# Reshaping a Two-Helix Minibinder on a Helical Secretion Target

The target was a WXG100 family type VII secretion target from Nocardia, a small and largely helical protein. WXG100 proteins are known as substrates of the type VII secretion machinery.

Target sequence: MSHSVDLDLLDSVIARLKGFEEFFVDQITAFDTAISRLQTGWEGDAATAQADAHRRLMAAAQDIRDGVGDMRRAAEAAHTNYTQAIAANVAMWRS

The starting design was a minibinder of 63 residues, with an acidic N-terminal stretch leading into two helices joined by a short loop.

Starting binder sequence: DDDDDDDDDDDDDKEELKENFEQILSAMEDLAEELEEQDLDDDARKLKEKMDEFQDAYDELMR

Predicted structure:
Amino acid sequence: MSHSVDLDLLDSVIARLKGFEEFFVDQITAFDTAISRLQTGWEGDAATAQADAHRRLMAAAQDIRDGVGDMRRAAEAAHTNYTQAIAANVAMWRS
Amino acid sequence: DDDDDDDDDDDDDKEELKENFEQILSAMEDLAEELEEQDLDDDARKLKEKMDEFQDAYDELMR
Repeated sequence: MSHSVDLDLLDSVIARLKGFEEFFVDQITAFDTAISRLQTGWEGDAATAQADAHRRLMAAAQDIRDGVGDMRRAAEAAHTNYTQAIAANVAMWRS
Repeated sequence: DDDDDDDDDDDDDKEELKENFEQILSAMEDLAEELEEQDLDDDARKLKEKMDEFQDAYDELMR
């Protein structure tokens, strides 16, 4: 495993990351809605503290989205680079 | 009209948030394990760090 690139494993990782990205967006959207419903019943100091915590939570969620998206894009780039390296090596041997 | 419907909905809303949070956390843990299995340990560690930040924000929200 550590001495070879497995394109099928890269494809599997890419698909898993993409599926997680879609799932996470759906779940965070539901989360945001549920928090907003809860906050309409709060007033004063509690509402202010909850709004700040809600904002921090959504920022942390966005950071997770960005990080997983970067991982997926890096895996996609690795897949492309490996495929191009194989093609270049084959061309060299056929000369 | 003012009977307990809104109170029950508030408790259900908090329980919904907890369930949703647990599903998100479980999915992140599963992803981190898969990244480790694929020898992407640095990515798994980065995800776990973001999971910790997410948990801290959730804990603040639910105080």

Structures and outcomes alike were computed: each effect is a model's judgment of the interface, and no experiment has confirmed any of them.

In the modelled complex, both binder helices lay against helices of the target. On helix 1, the binder's L17, N20 and F21 met the target's F31, with L17 also reaching A34 and I35. Further along, I24 packed on F24 and Q27, A27 and M28 on F20, and L31 on L17 and F20. On helix 2, the binder's F54 filled a pocket lined by the target's I28, L57, A60, A61 and I64, while L61 covered I35, Q50 and A53. Charge framed this greasy center: the binder's K50 paired with the target's D63, and its E34 with R16.

Each candidate below carried one or more mutations on the template, meaning the best design up to that point.

## K46R and A57L

Both mutations fell on helix 2 of the starting design. K46 sat at the margin, only just within reach of the target's M71. A57 was a small residue resting on the target's R56 and L57.

Per the model, binding after K46R and A57L moved downward relative to the template, which stayed as it was. R46 made no lasting contact, and the binder's new L57 met the same two target residues as the alanine had. K50 also lost its packing against D63. The larger side chain perhaps added bulk without adding a partner.

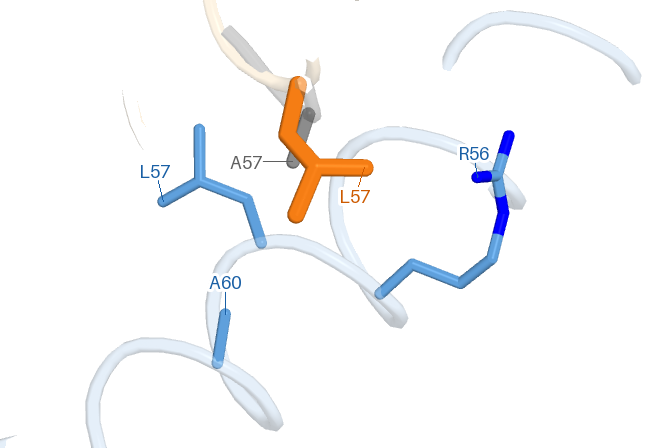
Close-up of A57L, with the old side chain in gray, the new one in orange, and the target's R56, L57 and A60 in blue. Throughout, dashed lines are the polar contacts of just the one model drawn; the text goes by what most predictions agree on, which may be fewer bonds.

## L17I and N20I

These mutations lay one turn apart on helix 1, facing the target's F31. L17 packed on F31, A34 and I35; N20, a polar residue, touched F31 alone.

Against the template, the pair L17I and N20I was predicted to leave a better binder, and this candidate became the new template. I17 kept its contacts and added L38, while I20 reached Q27 and A30 as well as F31. The likely reason is that a greasy side chain suited this apolar surface better than asparagine's amide, though the two changes were not tested apart.

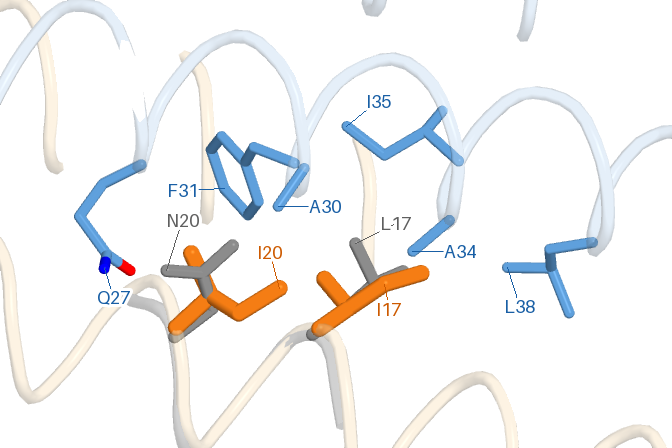
Close-up of L17I and N20I beside the target's Q27, A30, F31, A34, I35 and L38.

## D43N, K50L and A57L

All three mutations were on helix 2 of the new template. D43 packed on the target's M71, K50 formed a salt bridge with D63 while lying on I64, and A57 touched R56 and L57.

As a result of D43N, K50L and A57L, predicted affinity decreased, and the template was kept. Every one of these packing contacts survived, but leucine at 50 could not pair with the acidic D63. That lost charge pairing is the clearest candidate for the cause.

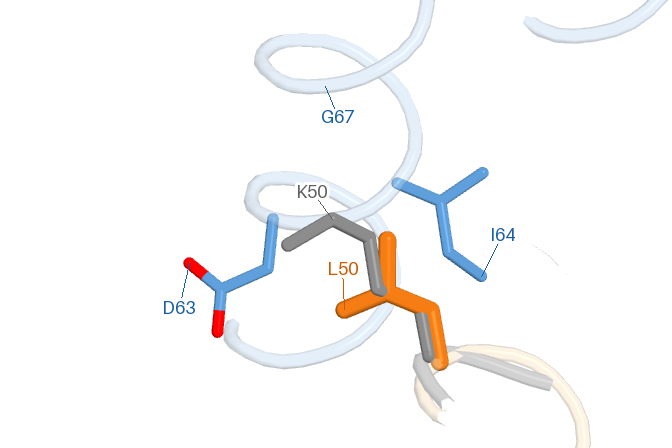
Close-up of K50L beside the target's D63, I64 and G67.

## I17V, L31F and F54L

This candidate altered three apolar residues of the template. I17 packed on F31, A34, I35 and L38; L31 on the target's L17 and F20; and F54 on I28, F31, L57, A60, A61 and I64.

It was the triple variant whose binding was assessed here, and that binding was predicted to be far weaker than the template's, so the template stood. V17 lost L38, and L54 lost both I28 and F31. F31 on the binder gained M71, which evidently did not compensate. Smaller side chains at 17 and 54 probably filled the apolar surface less well.

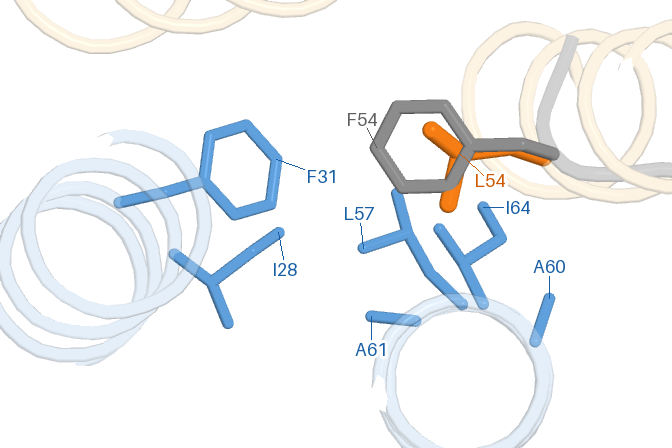
Close-up of F54L beside the target's I28, F31, L57, A60, A61 and I64.

## D13N, E16D and D43E

Here the mutations adjusted acidic residues of the template. D13 and E16 both formed salt bridges with the target's R37, with D13 also packing on L38 and E16 on A34. D43 lay against M71.

Put simply, D13N, E16D and D43E made this binder stick to the target less tightly in the model's estimate, and the template was retained. N13 and D16 kept only slight contact with R37, while E43 still packed on M71. The likely cost was at R37: asparagine carries no charge, and aspartate is shorter than glutamate.

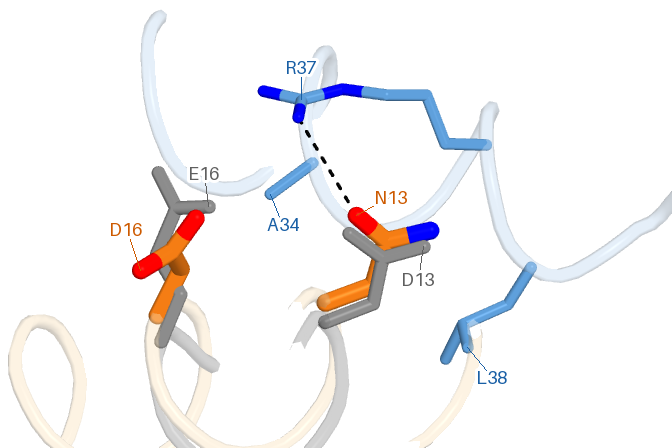
Close-up of D13N and E16D beside the target's A34, R37 and L38.

## E16Q, K50A and E60M

Each of these template residues took part in a salt bridge: E16 with the target's R37, K50 with D63, and E60 with R56.

With E16Q, K50A and E60M, the predicted association of binder and target seemed to deteriorate, and the template was unchanged. Q16 kept a hydrogen bond to R37, A50 touched only I64, and M60 made little contact with A53 or R56. Three charge pairs had gone at once, which plausibly explains the decline without ranking them.

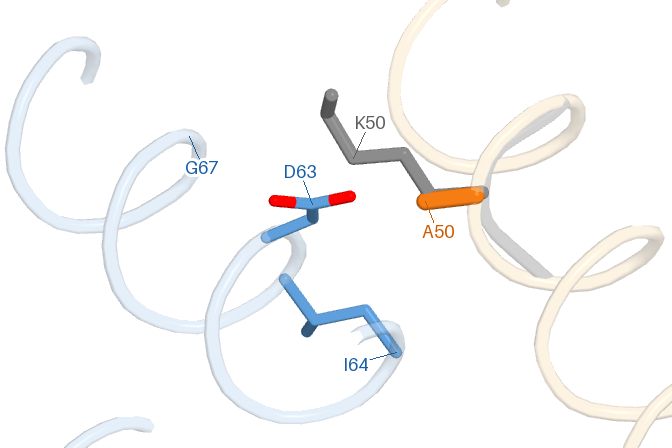
Close-up of K50A beside the target's D63, I64 and G67.

## Q38S and A57L

Q38, near the end of helix 1, packed on the target's V13. A57, on helix 2, again packed on R56 and L57.

Per the model, binding after Q38S and A57L moved neither up nor down relative to the template, which was kept. S38 touched L9 instead of V13, and the binder's L57 repeated the alanine's contacts. Elsewhere, I24 gained I28, while F54 lost F31 and A60. Small gains and losses may have offset each other.

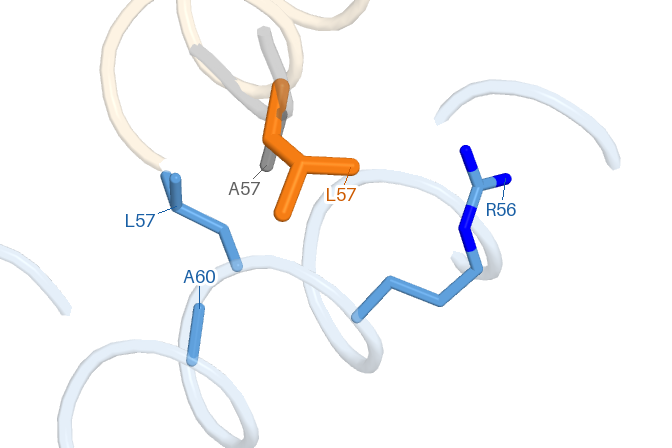
Close-up of A57L beside the target's R56, L57 and A60, in the variant that also carried Q38S.

## D13Q, I24N and D43L

This candidate changed D13, which was salt-bridged to R37; I24, which packed on the target's F24 and Q27; and D43, which lay on M71.

Against the template, D13Q, I24N and D43L were predicted to leave a far poorer binder, and the template held its place. The model could not settle on a reliable placement, so the new contacts cannot be read. Putting a polar asparagine among the target's aromatic residues is a plausible contributor.

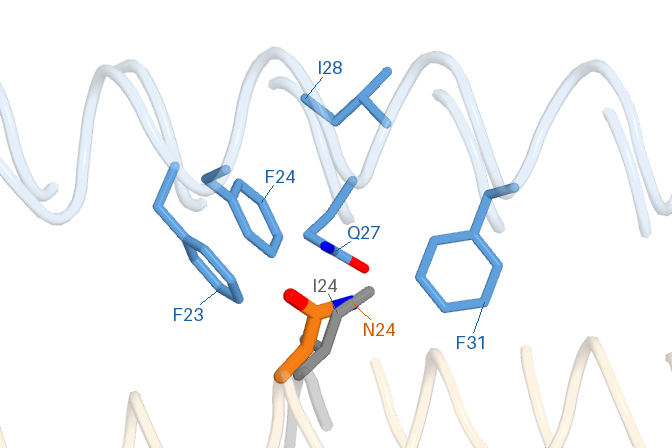
Close-up of I24N beside the target's F23, F24, Q27, I28 and F31.

## D30E and Y58V

D30, on helix 1, was only marginally near the target's R16. Y58, on helix 2, packed its aromatic ring against F31.

As a result of D30E and Y58V, predicted affinity decreased sharply, and the template remained. E30 had no lasting contact, whereas V58 still packed on F31. The contact list therefore explains little of so large a drop; the loss of the aromatic ring is the likelier reason.

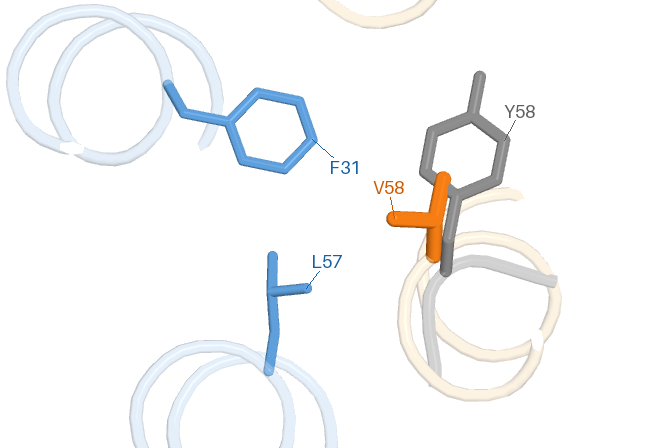
Close-up of Y58V beside the target's F31 and L57.

## E60Q and L61S

These neighbors closed the far end of helix 2. E60 formed a salt bridge with the target's R56, and L61 packed on I35, A53 and H54.

It was the E60Q and L61S variant whose binding was assessed here, and that binding was predicted to be weaker than the template's, which was carried on. Q60 kept a hydrogen bond to R56, and S61 bonded to Q50 through both backbone and side chain. Even so, the packing of L61 was gone, and polar bonds probably did not repay that loss.

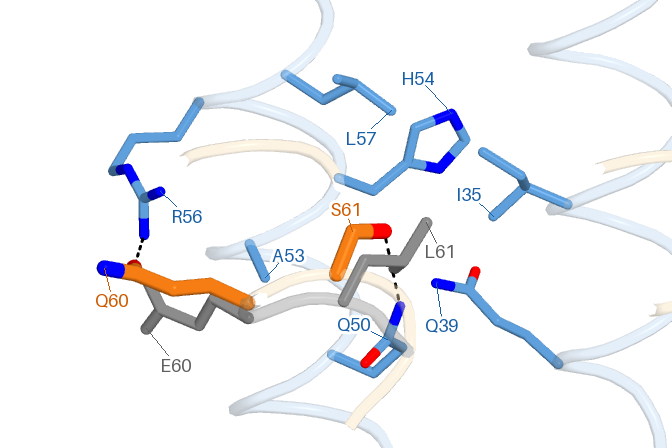
Close-up of L61S and E60Q beside the target's I35, Q39, Q50, A53, H54, R56 and L57.

## K14D, D43N and D56S

K14, at the start of helix 1, packed on the target's L38. On helix 2, D43 packed on M71, and D56 sat loosely near R56.

Put simply, K14D, D43N and D56S made this binder stick to the target far less tightly, as predicted, and the template was kept. D14 scarcely reached L38, N43 held M71, and S56 made no lasting contact. E34 also lost its packing on R16. Exchanging a long lysine for a short, charged aspartate likely exposed L38, but the candidate does not isolate that effect.

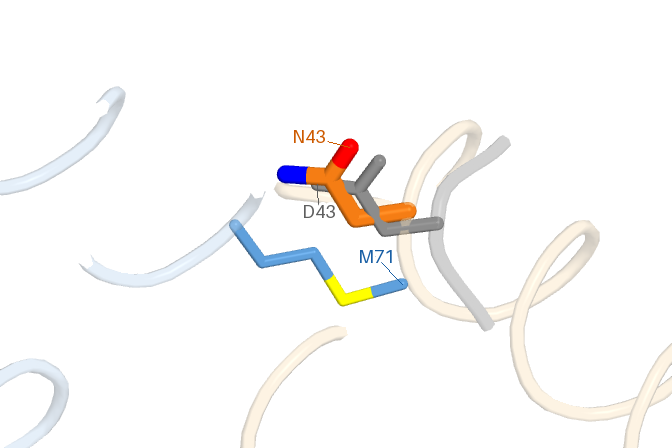
Close-up of D43N beside the target's M71.

## K50L and L61H

Both mutations were on helix 2. K50 held its salt bridge with the target's D63, and L61 packed on I35, A53 and H54.

With K50L and L61H, the predicted association seemed to deteriorate badly, and the template stayed in place. No dependable placement emerged, so the new contacts are unknown. Loss of the positive charge at 50 and of a greasy side chain at 61 would both be expected to hurt.

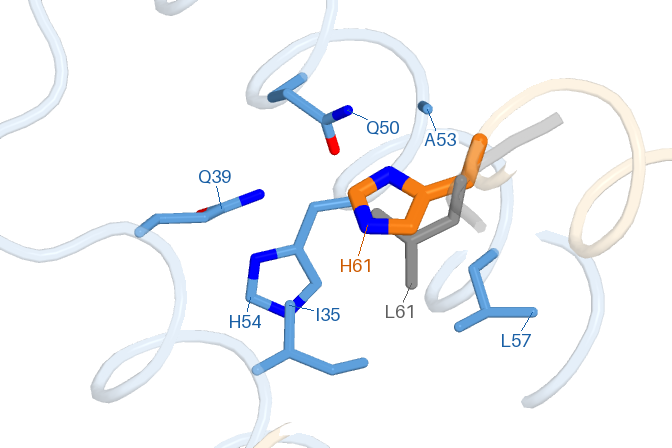
Close-up of L61H, laid onto the earlier design's pose, beside the target's I35, Q39, Q50, A53, H54 and L57.

## I17F and K50N

I17 packed on the target's F31, A34, I35 and L38, and K50 was paired with D63.

Per the model, binding after I17F and K50N moved far downward relative to the template, which was retained. F17 lost L38, as did D10 and D13. N50 kept I64 and made a side-chain hydrogen bond to the backbone of D63, a neutral substitute for a charge pair. A bulky ring at 17 may also have fitted poorly, but the two effects cannot be separated.

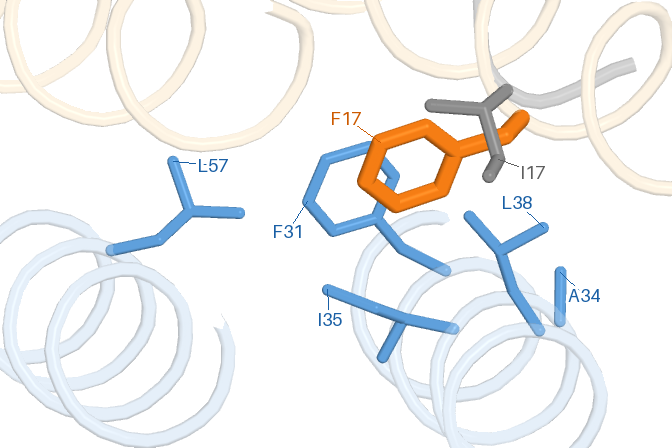
Close-up of I17F beside the target's F31, A34, I35, L38 and L57.

## D10S and L47M

D10, in the acidic N-terminal stretch, packed on the target's L38. L47, on helix 2, came only marginally close to V68 and M71.

Against the template, D10S and L47M were predicted to leave a poorer binder, and the template was not replaced. M47 packed on M71, but S10 largely lost L38 and L61 lost H54. The gain at the margin perhaps failed to cover these losses.

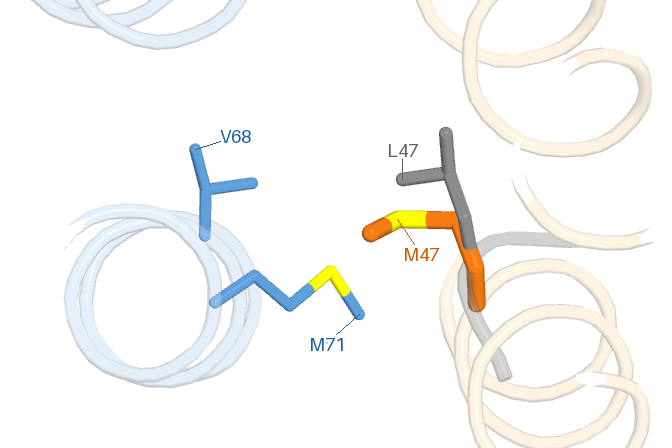
Close-up of L47M beside the target's V68 and M71.

## I24F and D43M

I24 packed on the target's F24 and Q27 in the middle of helix 1, and D43 lay on M71.

As a result of I24F and D43M, predicted affinity decreased, and the template was kept. F24 on the binder touched more of the target, adding I28 and F31, and M43 still met M71. Yet I20 lost Q27, F54 lost I28, and Y58 lost F31. The larger ring may have gained its contacts at its neighbors' expense.

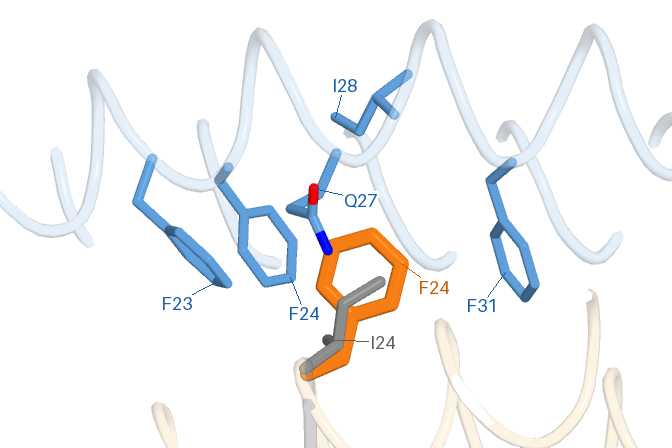
Close-up of I24F beside the target's F23, F24, Q27, I28 and F31.

## D10A, Q23R and Q38S

All three mutations replaced polar residues. D10 packed on the target's L38, Q23 sat loosely near F23 and Q27, and Q38 packed on V13.

It was the D10A, Q23R and Q38S variant whose binding was assessed here, and that binding was predicted to be stronger than the template's, making it the new template. R23 formed a hydrogen bond to Q27, while A10 and S38 made only light contact. I24 also gained I28, and L31 gained R16. The longer, polar arginine offers one plausible reason, but none of the three was tested alone.

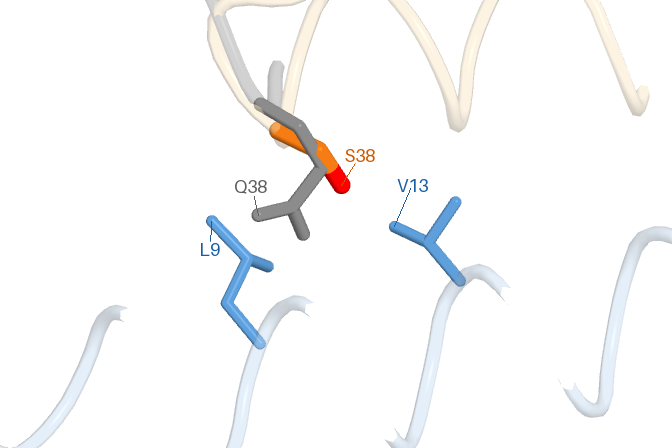
Close-up of Q38S beside the target's L9 and V13.

## D13L, K46R and A57L

In the newest template, D13 formed a salt bridge with the target's R37 and packed on L38. K46 was marginal to M71, and A57 packed on the target's L57.

Put simply, D13L, K46R and A57L were predicted to make this binder stick to the target just as before, and the template was left unchanged. L13 packed on both R37 and L38, and the binder's L57 touched R56 and L57. E16 lost its salt bridge with R37, while L31 exchanged R16 for V68. Apolar packing at 13 perhaps made up for the missing charge.

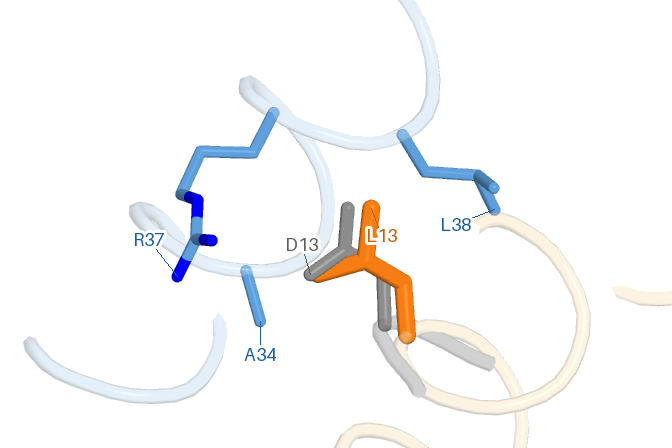
Close-up of D13L beside the target's A34, R37 and L38.

## The design that emerged

The best design overall was the one that combined L17I and N20I with D10A, Q23R and Q38S. It was predicted to bind better than the starting design, through a confidently modelled interface.

Final binder sequence: DDDDDDDDDADDDKEEIKEIFERILSAMEDLAEELEESDLDDDARKLKEKMDEFQDAYDELMR

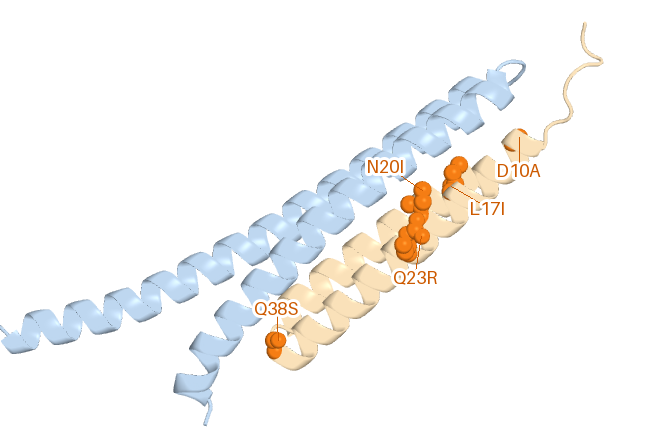
The whole final complex, with the target in pale blue, the binder in pale orange, and the side chains that differ from the start as orange spheres.

## What this target wants from a binder

The predictions favor a greasy core flanked by well-placed charges. On helix 1, positions 17 and 20 face the target's F31 and its neighbors, and isoleucine at both accompanied a gain. Valine or phenylalanine at 17 appeared only in candidates that fell sharply, always beside other mutations. Position 24 seems to want a mid-sized apolar residue: asparagine and phenylalanine both came with losses.

On helix 2, the predictions favor keeping the aromatic rings at 54 and 58 and leucine at 61. Position 57 showed no benefit from growing from alanine to leucine in any of four combinations.

Lysine at 50, opposite the target's D63, looks worth keeping, since leucine, alanine and asparagine all accompanied losses. Glutamate at 16 and 60, facing R37 and R56, has similar but less certain support. Position 13 is more tolerant: asparagine and glutamine came with losses, yet leucine held level. At the edges, arginine at 23 and small residues at 10 and 38 were compatible with improvement, although serine at 10 appeared in a poorer candidate.

What to avoid, on this evidence, is trimming or polarizing the apolar core, giving up the charge opposite D63, or adding bulk that finds no new partner. Because most mutations were tested together, these remain inferences about combinations, and only experiment can show whether any of the designs binds.